The starting design was a 63-residue minibinder that lay with its strands and an adjoining loop against a DUF4352 domain-containing protein from Terriglobia. All structures and binding outcomes described here were computed, not measured.

Target sequence: MLIVSISAAYGADKDAGVTFRPGPVESYAHRQSSEHVTVAAEEFETDEQARPAFGKHNPYKYGVLPVLLVVKNDTGKALRLDHLRAVYVMPDNTRIESTPAGELHSLHGARQPKVVNSPLPGIGTRTSRGKQPLSQWEIEGRAFAARVLPPGETASGFFYFQSGRKPGATLYLSGIQEAATGRDLLYFEIPLS

Starting binder sequence: ERYYLFAYRIDDNEVLLYVKDENSAAISALAIVEGDFSDDELIRLAEDFARKNGDRFRVRLRR

The two are predicted to dock like this:
Amino acid sequence: MLIVSISAAYGADKDAGVTFRPGPVESYAHRQSSEHVTVAAEEFETDEQARPAFGKHNPYKYGVLPVLLVVKNDTGKALRLDHLRAVYVMPDNTRIESTPAGELHSLHGARQPKVVNSPLPGIGTRTSRGKQPLSQWEIEGRAFAARVLPPGETASGFFYFQSGRKPGATLYLSGIQEAATGRDLLYFEIPLS
Amino acid sequence: ERYYLFAYRIDDNEVLLYVKDENSAAISALAIVEGDFSDDELIRLAEDFARKNGDRFRVRLRR
């Protein structure tokens, strides 16, 4: 039994910062089409890119590269997307599997800034903890989570890679299936540069 | 903003409930419900779901 949380679609997370709305698949420069499915991908490296989706704390500064995936279904049939596999393939053929959003411990274990006690007598001894840098809710809430994509519809969400951005990388994507038959569509290779 | 709640029959065993707001290119999937439903039952299923969630949705049947 798998249930997608209504709160993500309902806008219940009012503390996530700005409303993030991926554009139509055709608005993304890095895309490929096959078997009447179009897949686009975009790396989210800069603060400017990350702010609408993740707020003021950019995952990239904590060792996580978010890659937005956008999938448009023009097959005329429903697709299953709950077995997607995304791999970040670097120009030297190094391959990094995506990390599930709930397993990104580096974001959860990041040390909060501290004010170190002054060695000078009588001056500032307060130890403080800053606000948590990135909430698990935003990371998990933005993850690619669509399980079924009806004909004519678009799905979007992030895959996360514990990697730095590498110019010339390719996103490998497999596991798109026809819902009625269980037949796998051909994989996609999407150059990201 | 206006939200549209769709009921889409995946096959004779499953129905997808999903949401779009009127300005979004992408869907948000809500639930997969097991059962073989008539069109009238699908509309009722989606309307009952919408009522339980604050009546913020316009219900539409997809074929």

The binder's Tyr8, Ile10, Leu16, Tyr18 and Ile32 covered the target's Arg147–Pro151 loop, and its Ile27 formed a backbone hydrogen bond with target Thr154. Salt bridges linked binder Glu1 and Asp21 to target Arg21, Glu14 to target Arg80, and Lys20 and Arg62 to target Glu153. Below, substitutions were always in the binder, the residues they touched belonged to the target, and each design was compared with the best so far, the working design.

The first design changed alanine 25 to proline and arginine 60 to isoleucine. Ala25 had rested on Pro24, while Arg60 had no stable contact. The pair was predicted to be advantageous and gave the new working design. Pro25 spanned Pro22, Gly23 and Pro24, and Ile60 stayed clear of the target. Proline may have stiffened the loop while widening its contact, though it was not tested alone.

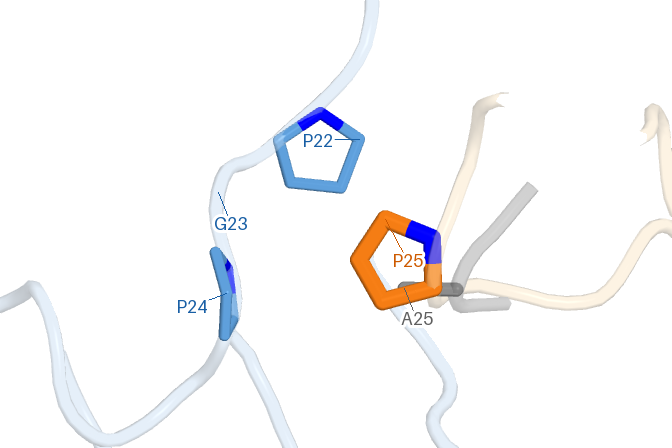
Alanine 25 to proline beside target Pro22, Gly23 and Pro24, with the old side chain gray, the new one orange and target residues blue. Each close-up shows one of several predicted models, with close polar atoms joined by dashes; the discussion ignores those that don't recur across predictions.

The next design combined tyrosine 8 to serine, serine 24 to glutamine and isoleucine 32 to tryptophan. Tyr8 had lain against Ala78, Pro150 and Pro151, Ser24 against Arg21, and Ile32 against Arg147. It ranked far worse, with no reliable binding position. Losing the aromatic ring or crowding either other site could have been responsible.

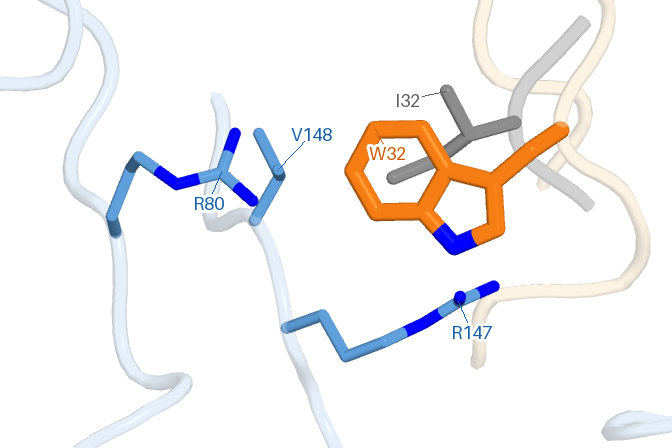
Isoleucine 32 to tryptophan, overlaid on the earlier pose, near target Arg80, Arg147 and Val148.

Tyrosine 8 to leucine altered the same three-residue contact, alongside alanine 29 to valine at a site with no lasting contact. This was predicted to be severely damaging. Leu8 reached only Pro150, Val29 grazed Val148, and binder residues 24–26 lost contacts with Arg21 and Pro22. Leucine probably could not replace a flat ring stacked against prolines.

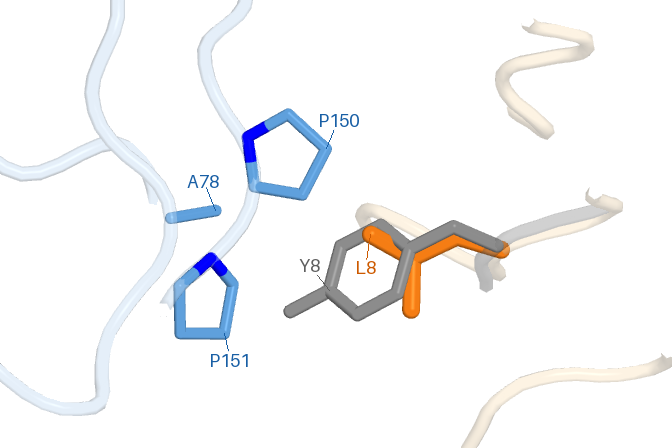
Tyrosine 8 to leucine beside target Ala78, Pro150 and Pro151.

Leucine 16 to phenylalanine, aspartate 21 to glutamate and serine 28 to glutamate followed. Leu16 had touched Val148 and Pro150, Asp21 had paired with Arg21, and Ser28 had no regular partner. The set was predicted to be tolerated, without gain, and was not kept. The binder shifted and shed some contacts, but Phe16 and Glu21 preserved their predecessors' interactions, as suited their similar chemistry. Glu28 only brushed Tyr10.

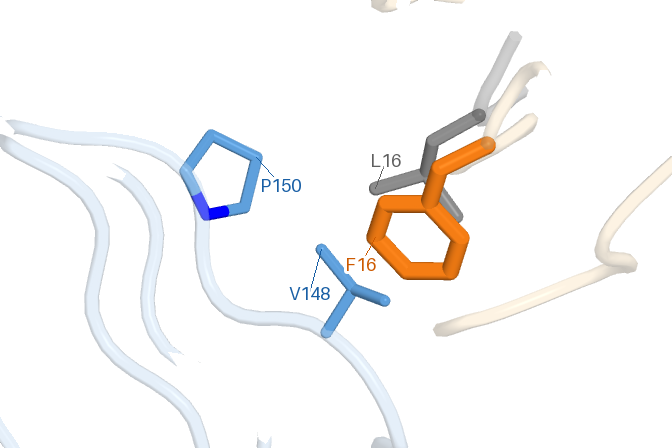
Leucine 16 to phenylalanine beside target Val148 and Pro150.

Alanine 31 to arginine and arginine 56 to lysine replaced residues that had rested on Ile6 and skimmed Lys14, respectively. The design ranked better, and both were carried forward. The binder moved, and neither new side chain held a stable contact, so the contacts did not explain the gain.

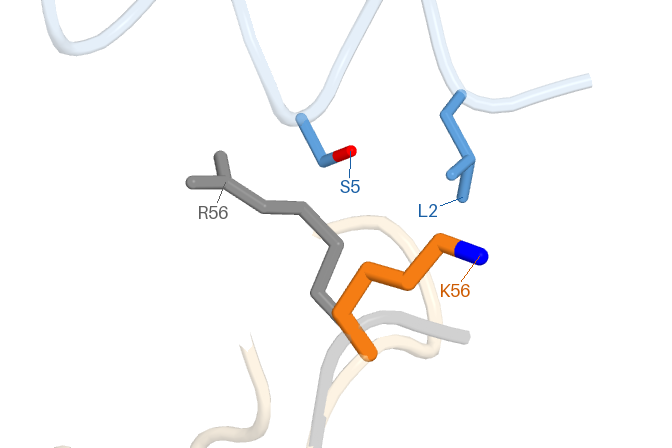
Arginine 56 to lysine, with the old binder overlaid on the new pose, near target Leu2 and Ser5.

Isoleucine 27 to alanine was paired with arginine 62 to lysine. Besides its backbone bond, Ile27 had touched Leu149 and Glu153. Arg62 had lain against Pro151, hydrogen-bonded to its backbone and paired with Glu153. The prediction was strongly damaging. In a shifted pose the hydrogen bonds and salt bridge survived, but both positions lost their side-chain packing, suggesting that polar bonds alone were insufficient.

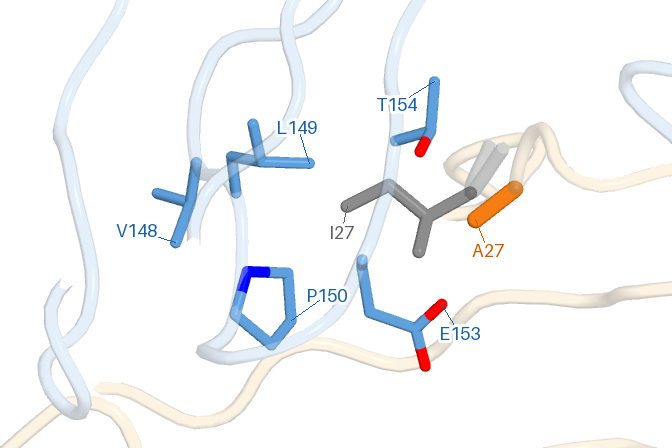
Isoleucine 27 to alanine beside target Leu149, Glu153 and Thr154.

Another design carried isoleucine 10 to proline, tyrosine 18 to leucine and alanine 26 to proline. Ile10 had touched Val148 and Ala26 had touched Thr154, while Tyr18 had covered Pro150 and hydrogen-bonded to Glu153. It ranked much worse and could not be placed with confidence. Proline tends to disrupt strands, and leucine lacks tyrosine's hydroxyl, so several causes were plausible.

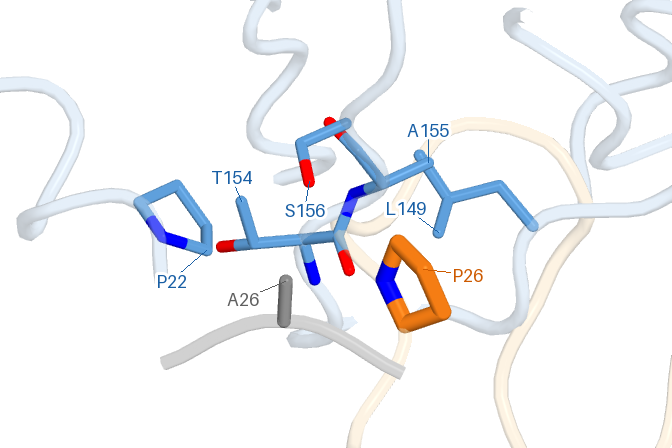
Alanine 26 to proline, overlaid on the earlier pose, near target Pro22, Thr154 and Ala155.

Leucine 16 to valine, leucine 30 to glutamine and arginine 58 to valine came next. Only Leu16 had made lasting contacts, with Val148 and Pro150. The combination was predicted to be advantageous and became the working design. As the binder shifted, Gln30 settled against Ala146 and hydrogen-bonded to the backbone of Arg147 and Val148. Val16 barely reached its partners, and Val58 had none. The glutamine amide, well suited to exposed loop backbone, was the likeliest contributor, although it was not isolated.

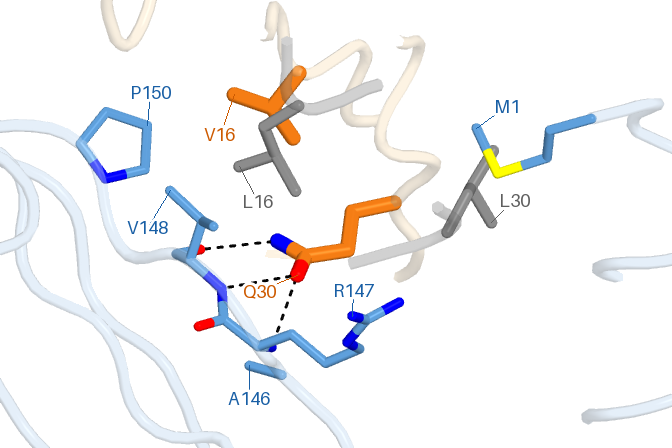
Leucine 30 to glutamine and leucine 16 to valine beside target Ala146, Arg147, Val148 and Pro150.

Glutamate 47 to alanine changed a helix residue with no stable contact, and phenylalanine 57 to valine changed one resting on Ile3. The ranking was essentially unchanged, and neither was retained. The binder moved and neither new residue engaged the target, so the Ile3 contact appeared dispensable.

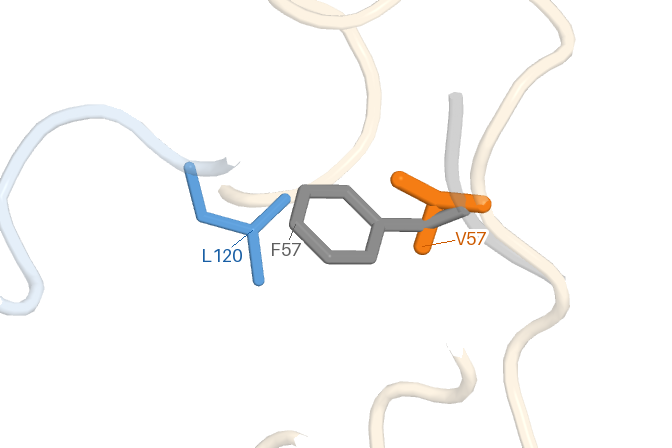
Phenylalanine 57 to valine, with the old binder overlaid on the new pose, near target Leu120.

Serine 24 to tryptophan and alanine 29 to tryptophan accompanied glutamine 30 to lysine. Ser24 had lightly touched Arg21 and Pro22, Ala29 had grazed Ile6, and Gln30 had bonded to the loop backbone. Together they were predicted to be highly damaging, leaving no dependable pose. The large rings may not have fitted, and lysine cannot reproduce an amide's hydrogen bonding.

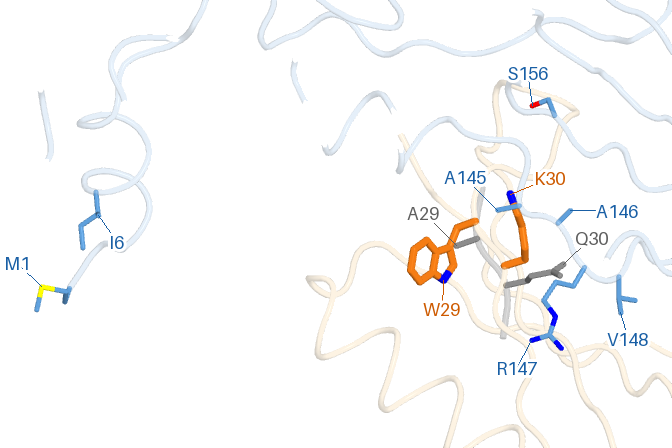
Glutamine 30 to lysine and alanine 29 to tryptophan near target Ile6, Ala146, Arg147 and Val148.

Lysine 20 to leucine was tested with phenylalanine 49 to tyrosine. Lys20 had lain along Glu153 and formed a salt bridge with it, whereas Phe49 had no steady partner. This design ranked worse. Leu20 scarcely touched Glu153, and a new contact between Tyr49 and Leu2 apparently did not offset the lost charge pair.

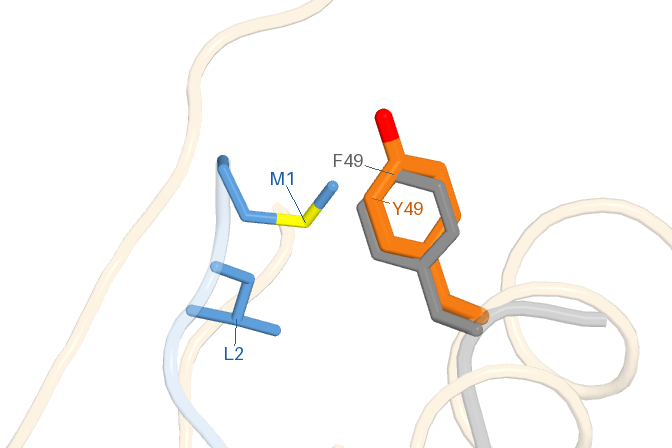
Phenylalanine 49 to tyrosine beside target Met1 and Leu2.

Glutamate 14 to tryptophan and serine 24 to tyrosine replaced the partner of Arg80 and the small residue near Arg21 and Pro22. The result ranked far worse, and its placement was uncertain. Either the missing salt bridge or added bulk at position 24 could have accounted for this.

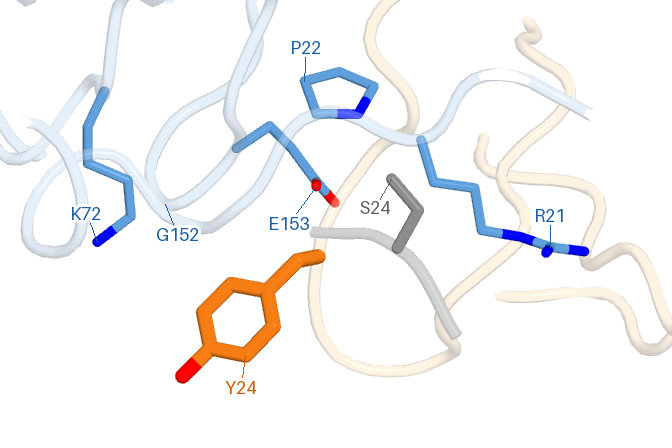
Serine 24 to tyrosine, overlaid on the earlier pose, near target Arg21, Pro22 and Glu153.

Tyrosine 18 to asparagine, valine 19 to threonine and serine 24 to phenylalanine were then combined. The original residues had touched Pro150 and Glu153, Ile6, and, faintly, Arg21 and Pro22, respectively. The effect was predicted to be very damaging, with no credible pose. Tyr18 was again lost and position 24 again enlarged, implicating both without separating them.

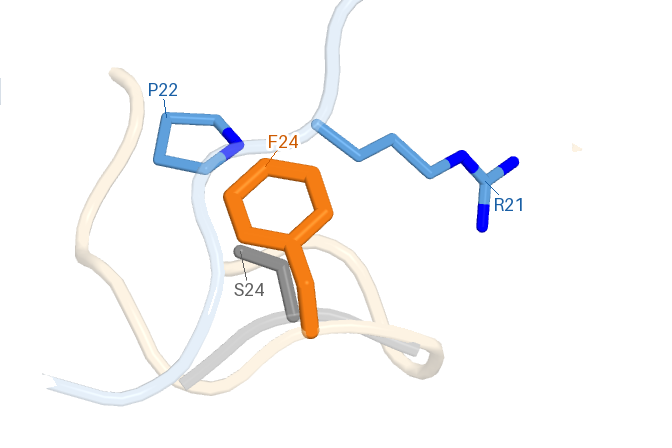
Serine 24 to phenylalanine beside target Arg21 and Pro22.

Tyrosine 8 to valine and proline 25 to aspartate changed the ring covering Ala78, Pro150 and Pro151 and the one against Gly23 and Pro24. The pair ranked worse. Val8 kept only Pro150 and Asp25 only Pro24. The shifted binder gained contacts with Ala78 and Ala155 elsewhere, but these seemingly did not replace what the rings had provided.

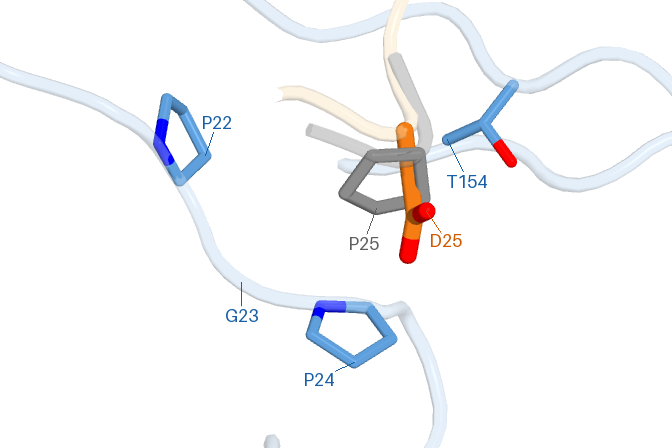
Proline 25 to aspartate beside target Pro22, Gly23 and Pro24.

A further design introduced alanine 26 to tyrosine, alanine 29 to valine and glutamine 30 to phenylalanine. Ala26 had touched Thr154, Ala29 had skimmed Ile6, and Gln30 had bonded to Arg147 and Val148. It was predicted to be strongly damaging. Tyr26 spread over Pro22 and Thr154–Ser156, and Val29 met Ala146, but Phe30 lost hold of the target. The added bulk may have displaced the binder while the amide's bonds were forfeited.

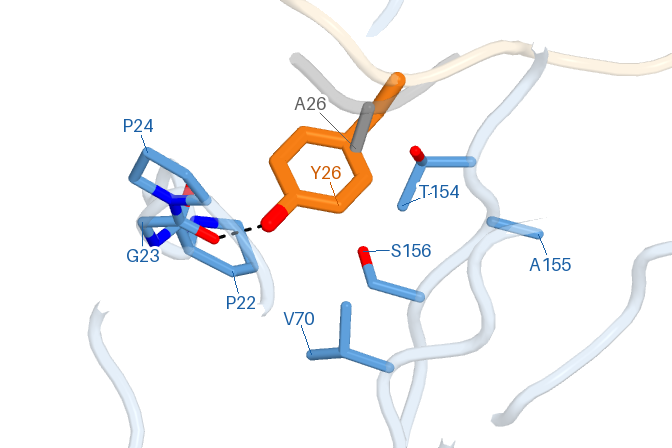
Alanine 26 to tyrosine beside target Pro22, Thr154, Ala155 and Ser156.

Arginine 31 to aspartate and arginine 62 to glutamate reversed two charges. Arg31 had come to brush Met1, Leu2 and Ser5, while Arg62 had bonded to Pro151 and Glu153. A damaging effect was predicted. The binder shifted, Asp31 had no stable contact and Glu62 only grazed Met1. Repulsion from Glu153 was a likely cause.

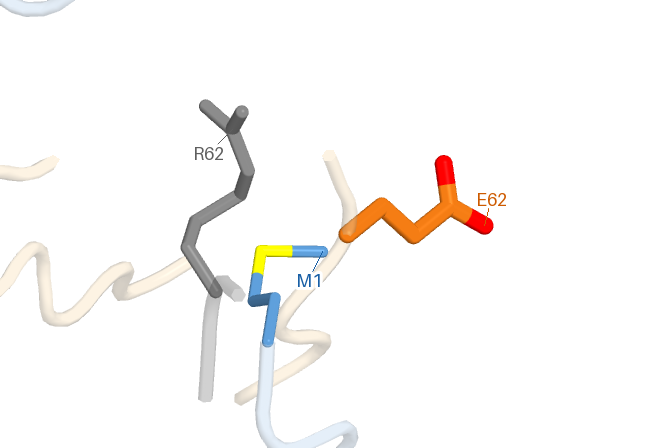
Arginine 62 to glutamate, with the old binder overlaid on the new pose, near target Met1.

Glutamate 1 to asparagine, glutamine 30 to tyrosine and phenylalanine 57 to isoleucine altered the contacts with Arg21, the Ala146–Val148 backbone and Ile3, respectively. The design ranked far worse. Asn1 lost the salt bridge, Tyr30 hydrogen-bonded to Ala145 and Arg147, and Ile57 formed a backbone bond with Ile6. These new bonds arose in a shifted pose that presumably fitted less well overall.

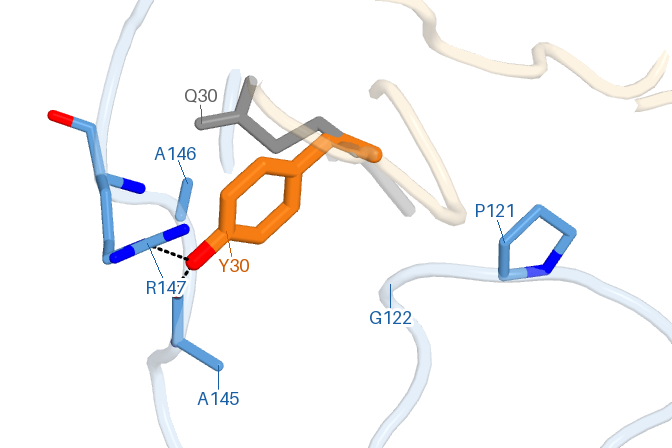
Glutamine 30 to tyrosine, with the old binder overlaid on the new pose, near target Ala145, Ala146 and Arg147.

Leucine 17 to valine and phenylalanine 49 to leucine, both at sites without stable contacts, joined arginine 62 to tryptophan, at the residue bonded to Pro151 and Glu153. This was predicted to be damaging. Val17 and Leu49 stayed off the target, and in a shifted pose Trp62 only skimmed Pro150, Pro151 and Glu153. Losing arginine's bonds was the probable reason, though the binder's own packing might also have suffered.

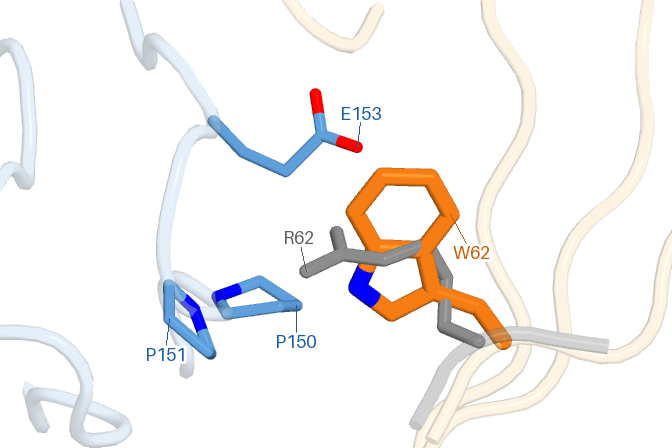
Arginine 62 to tryptophan beside target Pro150, Pro151 and Glu153.

The best design overall carried Val16, Pro25, Gln30, Arg31, Lys56, Val58 and Ile60. It ranked far better than the starting design, and its interface was predicted with confidence.

Final binder sequence: ERYYLFAYRIDDNEVVLYVKDENSPAISAQRIVEGDFSDDELIRLAEDFARKNGDKFVVILRR

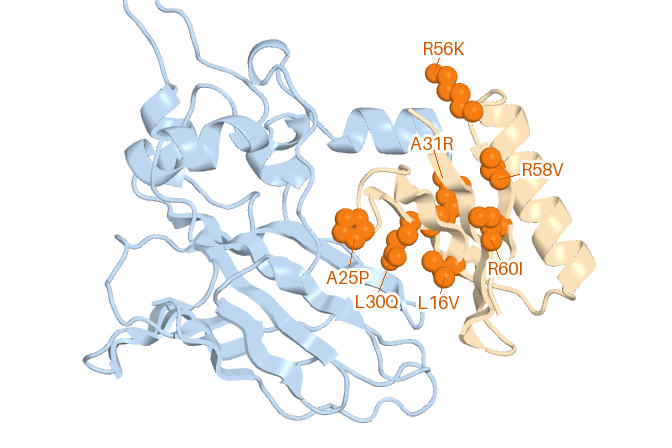
The final complex, with the target pale blue, the binder pale orange and side chains that differ from the start as orange spheres.

Because substitutions were always grouped, preferences at single positions remained inferences. The predictions favored a binder that covered the target's Arg147–Pro151 loop with tyrosines at positions 8 and 18 and isoleucines at 10 and 32, and offered its backbone a glutamine at 30. They also favored proline at 25 against target Gly23 and Pro24, and a branched hydrophobic residue at 27 beside the backbone bond to target Thr154. Complementary charges surrounded this center: binder Lys20 and Arg62 for target Glu153, acids at 1 and 21 for target Arg21, and Glu14 for target Arg80. Positions 16 and 57 were more permissive. The predictions argued against replacing either tyrosine, shortening residue 27, removing the salt bridges, enlarging positions 24, 26 or 29, or putting an aromatic ring or lysine at 30.